# Mutating an antibody Fv against a metallophosphoesterase

An isoleucine on one strand of the target lies within reach of both antibody chains, at a site that mixes hydrophobic and charged side chains. The target is a metallophosphoesterase family protein from Eubacteriales, possibly a single domain of it. Every structure and outcome here is computed, and none has been measured.

Target sequence: MKIGIISDTHNLLREEVIHNLKGCDLIIHAGDICNNDILERLKNIAKTVAVKGNNDKGDLEAILKEDEIIEIEGKRIYIVHERNNISINLEEVDIVIYGHSHKYNLE

Starting Fv: VH: EVQLQQSGAELVKPGASVKLSCKASGYTFTYYAIHWVKQRPGQGLEWIGLINPGFDLLYYNEKFKTRATLTVDKSSSTAYMQLSSLTSEDSAVYYCARERNKRSSRDIAVWGTGTTVTVSS VL: QIVLTQSPALMAASPGEKVTITCSVSSSVSSRFFHWYQQKSETSPKPWIYGASNLASGVPIRFSGSGSGTSYSLTISSLEAEDAATYYCQQYYLTYPTFGGGTKLEIK

A model of the two together, with the target as the first chain:
């Protein structure tokens, strides 16, 4: 399984990013999408999971959860935009994806 | 008003399949996950799985994973559950249910009307 | 998988009595992901208490919820006849929700 991980697109989805996401089985967006058109474009590339960032307003605020847990090939992946929104004990998951700092932690 | 209207009762034979429907109204269908829950007569609630029509996410309880199939039709705001290889243990009421909006409790805010499935030989 | 054990499975109480129903959880969960549902005979479950202590819309204030970690409770301060029902606890802390076995509350 090939997973594309992105965050903080802030109303812009560059062609370079789109090209690199092609062929992914899943896209994870860790927040600050800021534009519903970007979310729909990602969904047209692959199955997409997204969480709400600080700047996600309007329709995005209505559909996005502040965090999400998914299970892939027996691994629990916890997705949250920033540390302030952590709602679980991180020892219970295999992978943590943060959006705000552009860093990805394995825990 | 948010409503989940489920299809009518089913009487089926062992080994057959059944496909149950859950029509959503009063909200934007693609904004919320739909759960399916089984309740055998006089017994408790058992989670089958969920489908999120907005993100095409599917999760199954391992117990049901090989026999249950969750789908949606976005154009009609309808969720479906197909259950195959039915036995008498599958005689139950099956609920669809919608999560609460937005945050983060992940509780179920709306339950459907339920569909009774009776498997008899 | 996280197992919820409700106690008692069945109880009866008189109108006006204080009733407490408990739910123990096999491993610690955050209270924000712990919930209660009310189900009356031949009807769908209804959301009752979410996040351990928040009353759902329309739930009488005689109901309250409390608890954390592995131990949670639902309390009715003064039982009324309409409170006869089965109450289910639920957790949805990680990927898979689970339900308790239920507590059937009858009126004497």
């Amino acid at each position: 399984m090939k997973i594309g991980i992105i965050s903080d697109t802030h109303n812009l989805l560059r062609e370079e990013v789109i090209h690199n996401l092609k062929g992914c089985d899943l896209i994870i967006h860790a927040g600050d999408i800021c534009n519903n058109d970007i979310l729909e474009r990602l969904k047209n590339i692959a199955k997409t999971v997204a969480v709400k960032g600080n700047n996600d307003k309007g329709d995005l605020e209505a559909i996005l959860k502040e965090d999400e847990i998914i299970e892939i090939e027996g691994k629990r992946i916890y997705i949250v935009h920033e540390r302030n929104n952590i709602s679980i004990n991180l020892e219970e998951v295999d992978i943590v994806i943060y959006g705000h700092s552009h860093k990805y932690n394995l825990e | 008003e948010v409503q989940l209207q489920q299809s009518g009762a089913e009487l089926v034979k062992p080994g057959a399949s059944v496909k149950l429907s859950c029509k959503a109204s009063g909200y934007t269908f693609t904004y919320y996950a739909i759960h399916w829950v089984k309740q055998r007569p006089g017994q408790g609630l058992e989670w089958i799985g969920l489908i999120n029509p907005g993100f095409d996410l599917l999760y199954y309880n391992e117990k049901f994973k090989t026999r249950a199939t969750l789908t949606v039709d976005k154009s009609s705001s309808t969720a479906y559950m197909q259950l195959s290889s039915l036995t008498s243990e599958d005689s139950a009421v099956y609920y669809c249910a919608r999560e609460r909006n937005k945050r983060s409790s992940r509780d179920i805010a709306v339950w459907g009307t339920g569909t009774t499935v009776t498997v008899s030989s | 998988q996280i197992v919820l054990t409700q106690s008692p499975a069945l109880m009866a109480a008189s109108p006006g009595e204080k009733v407490t129903i408990t739910c123990s959880v096999s491993s610690s969960v955050s209270s924000r992901f712990f919930h209660w549902y009310q189900q009356k005979s031949e009807t769908s479950p209804k959301p009752w208490i979410y996040g351990a202590s928040n009353l759902a819309s329309g739930v009488p204030i005689r109901f309250s919820g409390s608890g954390s970690g592995t131990s949670y409770s639902l309390t009715i301060s003064s039982l009324e006849a309409e409170d006869a029902a089965t109450y289910y606890c639920q957790q949805y802390y990680l990927t898979y929700p689970t339900f308790g076995g239920g507590t059937k509350l009858e009126i004497k």

H: and L: mark the binder's heavy and light chains, and residues without a prefix belong to the target. Numbering is sequential along each chain and follows no antibody scheme. Each variant is built on, and compared with, the best design so far, called the template.

## L:Y93H

Problem: In CDR-L3, L:Y93 rests against I88 and hydrogen-bonds to the N89 backbone. Would L:Y93H be predicted to bind less well than the template?

Solution: Yes, far less well, so the template stands. The variant has no reliable modelled placement. Histidine is shorter than tyrosine and may fail to reach the N89 backbone.

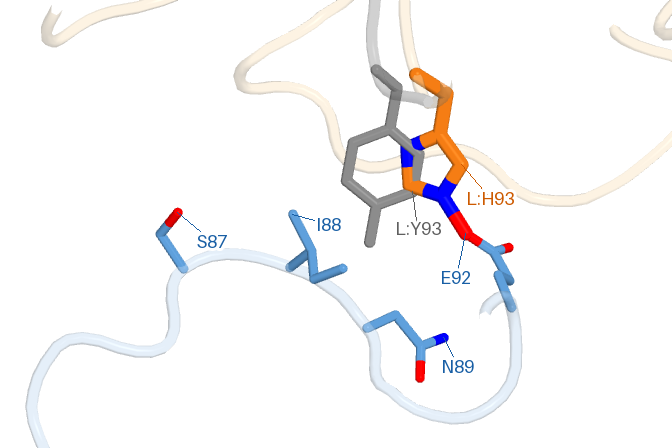
L:Y93H beside S87, I88, N89 and E92, with the old side chain gray, the new one orange and target residues blue. Throughout, dashed lines are the polar contacts of just the one model drawn; the text goes by what most predictions agree on, which may be fewer bonds.

## H:Y31E + H:E99L

Problem: H:Y31 in CDR-H1 lies against I63, and H:E99 in CDR-H3 forms a salt bridge with K65. State how H:Y31E + H:E99L alters the predicted interaction.

Solution: It is greatly diminished, and the pair is dropped. No dependable pose emerges. Putting a charge beside hydrophobic I63 and taking one away from K65 are both plausible causes.

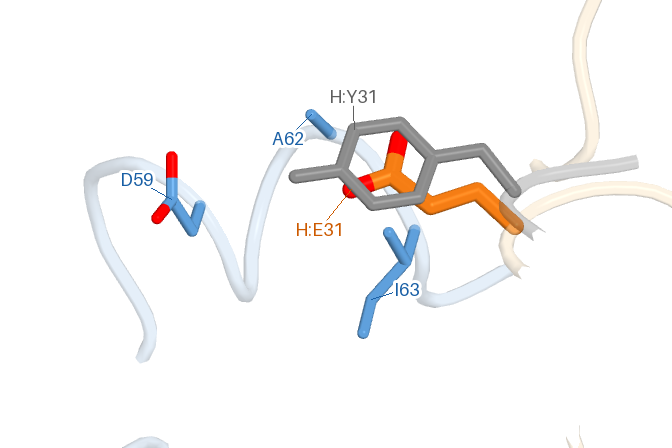
H:Y31E near D59, A62 and I63, with the variant laid onto the earlier pose.

## H:K102G + L:A52T

Problem: H:K102 in CDR-H3 grazes E61, A62 and K65, while L:A52 in CDR-L2 has no lasting target contact. How would you describe the predicted impact of H:K102G + L:A52T on binding?

Solution: Positive, most likely, and both mutations enter the template. H:G102 brushes E61, A62 and L64, and L:T52 stays out of contact. H:Y31 gains a hydrogen bond and packing with D59, while H:F55 trades T48 for I63. Removing a long, positive side chain near K65 may let the heavy chain settle, although neither mutation is tested alone.

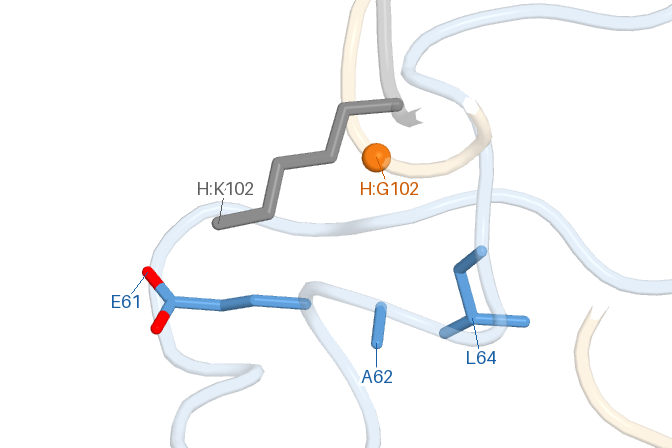
H:K102G beside E61, A62 and L64.

## L:S30F + L:L94K

Problem: L:S30 in CDR-L1 just reaches S87, and L:L94 in CDR-L3 sits against I69 and E92. Would L:S30F + L:L94K be expected to bind less well than the template?

Solution: Yes, by a wide margin, and neither is kept. The complex cannot be placed with confidence. Phenylalanine may crowd the S87 loop, or lysine may be a poor partner for hydrophobic I69.

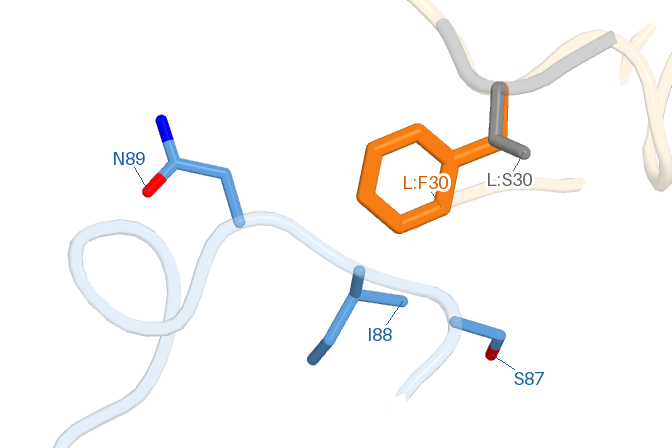
L:S30F near S87, I88 and N89, with the variant laid onto the earlier pose.

## H:N101Q

Problem: H:N101 in CDR-H3 makes only glancing contact with E61 and A62. State how H:N101Q alters the computed interaction.

Solution: It leaves it essentially unaltered, so the template is retained. Glutamine finds no steady partner, and H:S104 loses its contact with E66. This position probably contributes little to the interface.

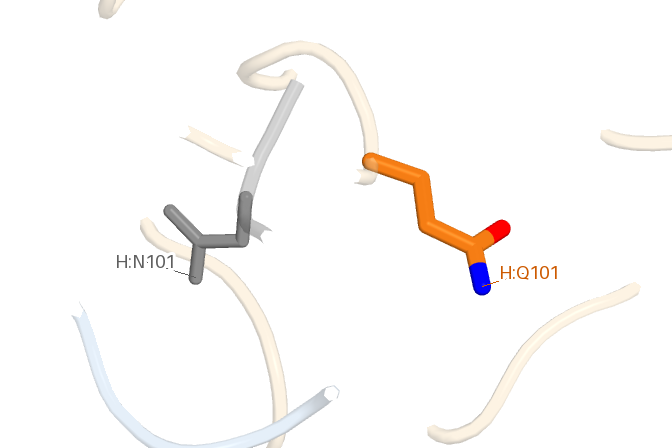
H:N101Q, with the old binder laid onto the new pose and no target residue close enough to draw.

## H:D56Y + H:Y59N

Problem: In CDR-H2, the H:D56 backbone hydrogen-bonds to K47, and H:Y59 hydrogen-bonds to the E71 backbone. What impact on binding would you predict for H:D56Y + H:Y59N?

Solution: Negative, most likely, and the pair is set aside. H:Y56 leans on L26 and K47 and makes a backbone-to-backbone hydrogen bond with T48, and H:F55 gains L64. However, H:N59 loses touch with the target, as do H:Y31 with D59 and H:S104 with E66. Asparagine seems too short to reach E71, though the new tyrosine may also shift the loop unfavorably.

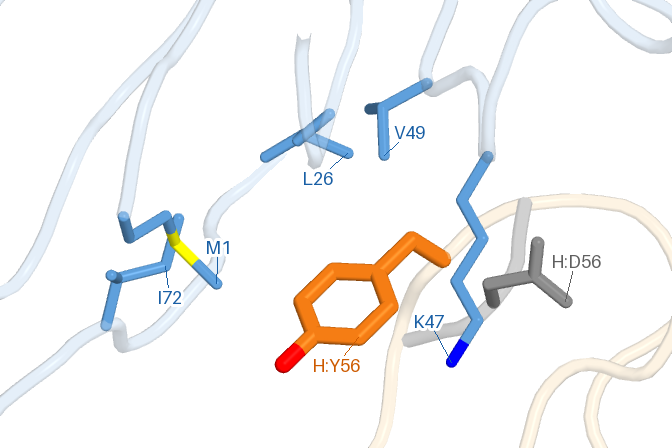
H:D56Y among M1, L26, K47, V49 and I72, with the old binder laid onto the new pose.

## H:G54L

Problem: H:G54 in CDR-H2 hydrogen-bonds to K43 through its backbone. Would H:G54L be predicted to bind less well than the template?

Solution: No, it is predicted to bind better and becomes the template. Leucine keeps the K43 bond and meets I63. H:F55 gains A50 and L64 while leaving L39, H:L57 gains V49, and H:Y31 lets go of D59. A nonpolar side chain here probably helps seat the whole loop on the target's hydrophobic patch.

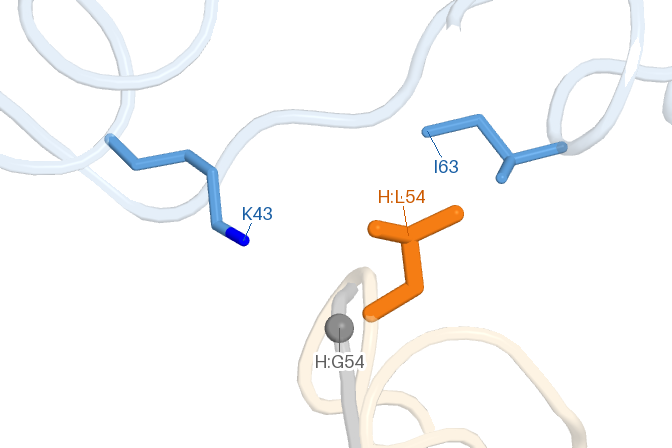
H:G54L beside K43 and I63.

## H:G102R + L:Y93H

Problem: H:G102 skims the stretch from E61 to K65, and L:Y93 still holds I88 and the N89 backbone. State how H:G102R + L:Y93H alters the modelled interaction.

Solution: It is diminished, and neither mutation is adopted. H:R102 hydrogen-bonds to the I63 backbone and presses against I63 and K65. L:H93 bonds to E92 in place of N89. L:T95 gains I70, while the salt bridge from H:R106 to D67 disappears. Histidine, already unfavorable alone, is a likely cause, and a positive charge beside K65 may add to the cost.

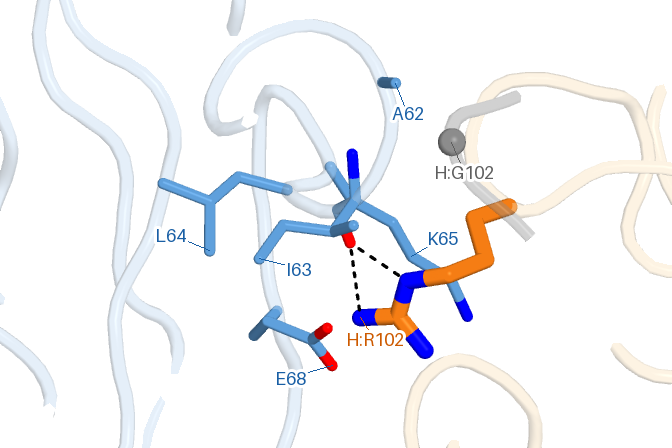
H:G102R among A62, I63, L64, K65 and E68.

## L:Y93E

Problem: L:Y93 offers its ring to I88 and a hydrogen bond to the N89 backbone. How would you describe the expected impact of L:Y93E on binding?

Solution: Negligible, most likely, so tyrosine stays. Glutamate keeps the N89 bond but not the I88 contact, which L:F33 takes over as it leaves S87. L:L94 gains R76, L:T95 gains I70, and the H:R106 bridge to D67 is lost. Comparison with histidine suggests that reaching N89 matters more than having a ring.

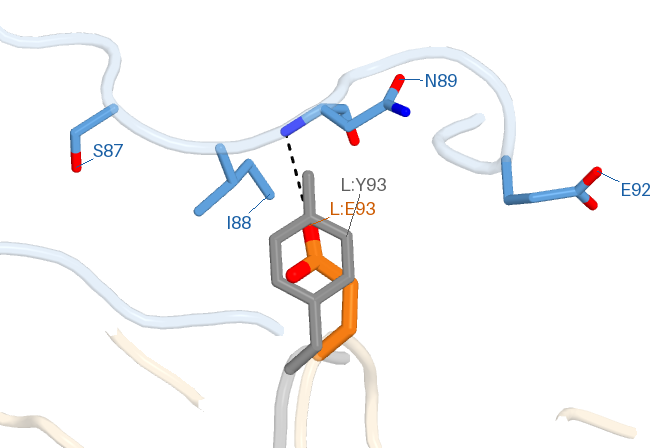
L:Y93E beside S87, I88, N89 and E92.

## H:F55I + H:R106K

Problem: H:F55 in CDR-H2 nestles among T48, V49, A50 and L64, and H:R106 in CDR-H3 pairs with D67. Would H:F55I + H:R106K be expected to bind less well than the template?

Solution: Yes, much less well, and both are discarded. H:I55 contacts K47, T48 and V49 but misses A50 and L64, and H:D56 loses its bond to K47. H:K106 only grazes K65. Since L:Y93E loses the D67 bridge without a net penalty, the missing phenyl ring is the stronger suspect, though it is not isolated.

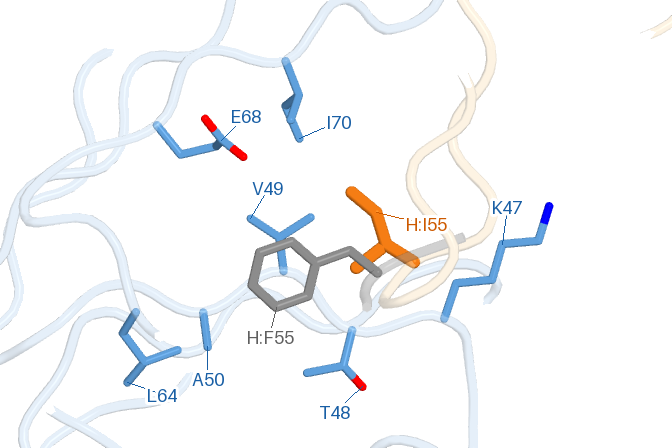
H:F55I with K47, T48, V49, A50, L64, E68 and I70.

## L:S30Y + L:L94E

Problem: L:S30 lightly touches S87, and L:L94 lies against I69 and E92. State how L:S30Y + L:L94E alters the predicted interaction.

Solution: It is sharply diminished, and the template stands. L:Y30 settles against S87 and I88. L:E94 forms a salt bridge with R76, but gives up I69 and sits near the like charge of E92. Repulsion and lost hydrophobic contact may outweigh the bridge. As with L:S30F + L:L94K, the aromatic at L:30 could also be responsible.

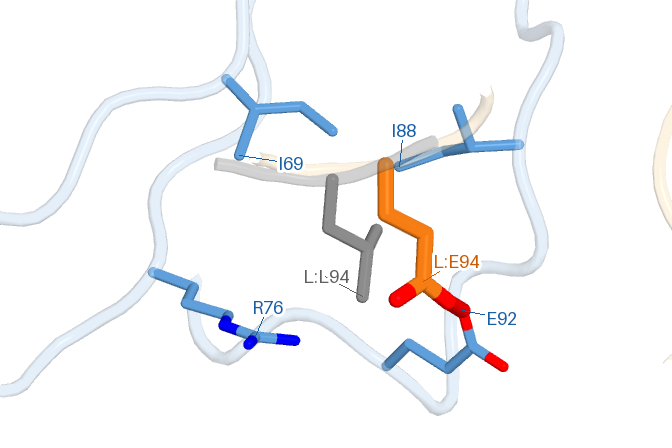
L:L94E among I69, R76, I88 and E92.

## H:N101L

Problem: H:N101 now only brushes A62. What impact on binding would you predict for H:N101L?

Solution: Negligible, most likely, and the mutation is not kept. Leucine makes the same faint contact with A62. With so little target surface in reach, polarity seems to matter little here.

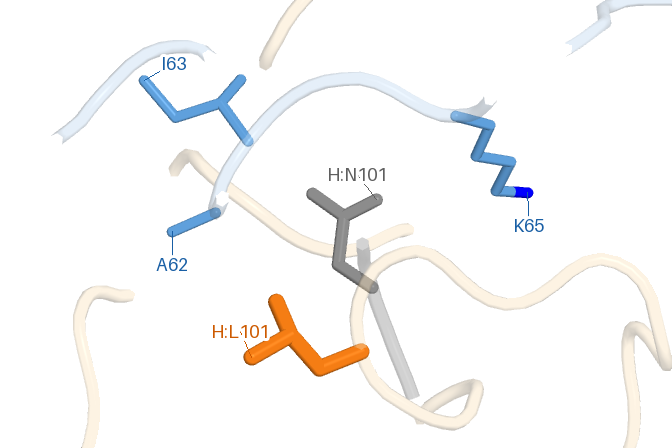
H:N101L near A62, I63 and K65.

## L:R32K + L:L94F

Problem: L:R32 in CDR-L1 grazes D67 and S87, while L:L94 contacts I69 and E92. Would L:R32K + L:L94F be predicted to bind less well than the template?

Solution: No, about as well, so the template is unchanged. L:K32 rests on S87, L:F94 keeps I69 and E92 and adds R76, and L:T95 gains I70. Each mutation preserves its position's character, positive or hydrophobic, which may explain the tolerance.

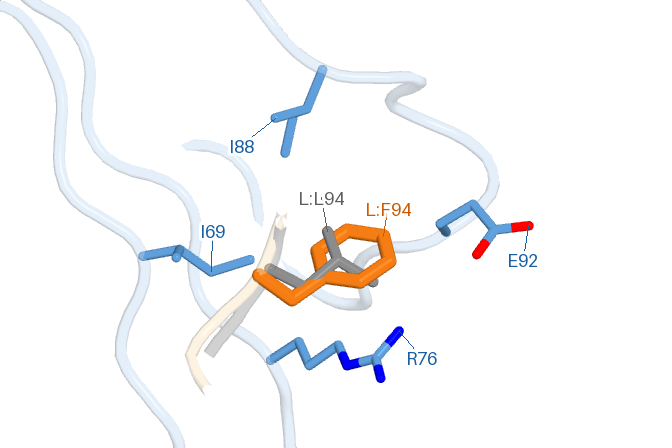
L:L94F among I69, R76, I88 and E92.

## H:Y59S + L:L94I

Problem: H:Y59 lies along E71 and hydrogen-bonds to its backbone, and L:L94 touches I69 and E92. State how H:Y59S + L:L94I alters the computed interaction.

Solution: It is diminished, and the pair is dropped. L:I94 keeps both partners and adds I88, but H:S59 has no steady contact, and H:F55 loses L64. Shortening H:Y59 is the likelier cause, echoing the variant with asparagine there, although neither variant changes this position alone.

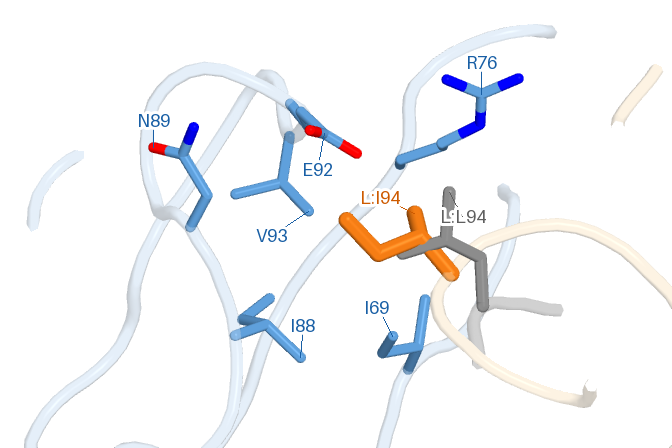
L:L94I with I69, R76, I88, N89, E92 and V93.

## H:N101Q + L:Y96R

Problem: H:N101 brushes A62. L:Y96 in CDR-L3, hydrogen-bonded to E71 in the starting design, now has no steady partner. How would you describe the predicted impact of H:N101Q + L:Y96R on binding?

Solution: Positive, most likely, and both join the template. L:R96 forms a salt bridge with E71, while H:Q101 still only brushes A62. H:L57 and L:T95 both gain I70, and H:L54 loses I63. Because H:N101Q alone is neutral on an earlier template, the new charge pair probably supplies the gain.

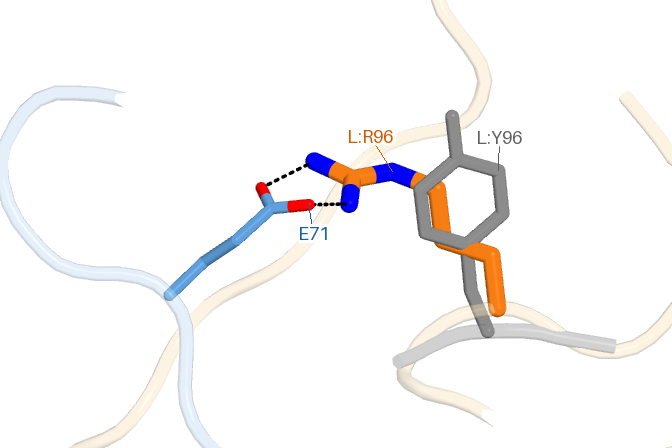
L:Y96R beside E71.

## H:P53I

Problem: H:P53 in CDR-H2 makes slight contact with K43. Would H:P53I be expected to bind less well than the template?

Solution: No, about as well, and proline stays. Isoleucine has no lasting target contact, though H:L54 regains I63. The position appears peripheral, and that I63 contact alone does not seem decisive.

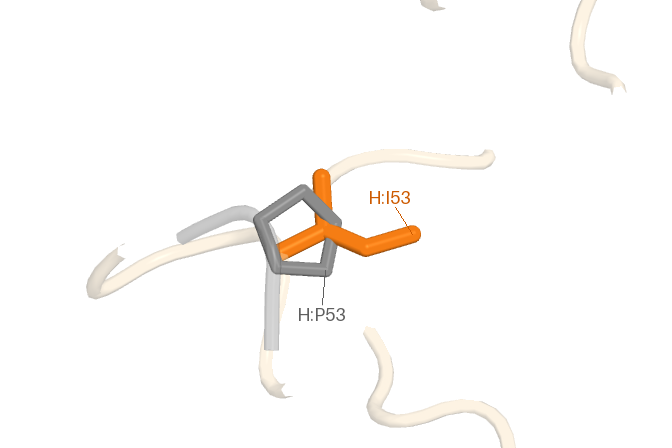
H:P53I, with no target residue close enough to draw.

## The resulting design

The best design carries H:G54L + H:N101Q + H:K102G + L:A52T + L:Y96R. It is predicted to bind far better than the starting Fv, with a confidently modelled interface.

Final Fv: VH: EVQLQQSGAELVKPGASVKLSCKASGYTFTYYAIHWVKQRPGQGLEWIGLINPLFDLLYYNEKFKTRATLTVDKSSSTAYMQLSSLTSEDSAVYYCARERQGRSSRDIAVWGTGTTVTVSS VL: QIVLTQSPALMAASPGEKVTITCSVSSSVSSRFFHWYQQKSETSPKPWIYGTSNLASGVPIRFSGSGSGTSYSLTISSLEAEDAATYYCQQYYLTRPTFGGGTKLEIK

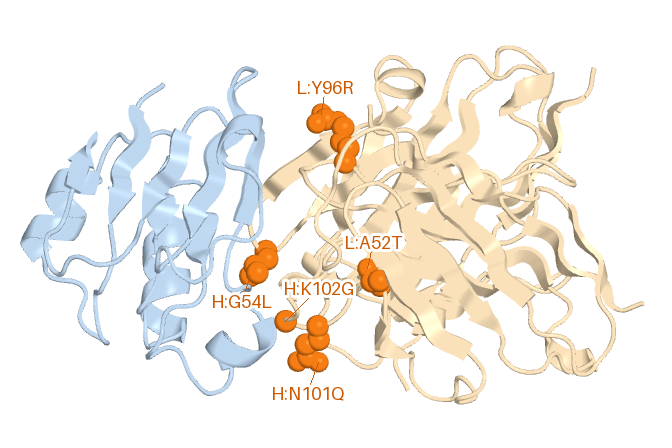
The whole final complex, with the target pale blue, the binder pale orange and side chains that differ from the start as orange spheres.

## What this target wants from a binder

The predictions favor a hydrophobic CDR-H2 over V49, A50, L64 and I70, with leucine at H:54, phenylalanine at H:55 and leucine at H:57. The backbones of H:L54 and H:D56 hold K43 and K47. Nearby, H:Y31 covers I63 and acidic H:E99 pairs with K65, and small glycine at H:102 accompanies a predicted gain.

Along the I69 strand, the predictions favor a nonpolar residue such as leucine or phenylalanine at L:94, with L:T95 against I69 and I70. E71 is best served by tyrosine at H:59 and arginine at L:96. At L:93, tyrosine and glutamate both reach the N89 backbone and fare alike. H:53 and H:101 tolerate the replacements tried.

The clearest thing to avoid is histidine at L:93. Other warnings come from paired mutations and are less certain: a charge at L:94, an aromatic at L:30, a short side chain at H:59, arginine at H:102, and the loss of H:F55, H:Y31 or H:E99.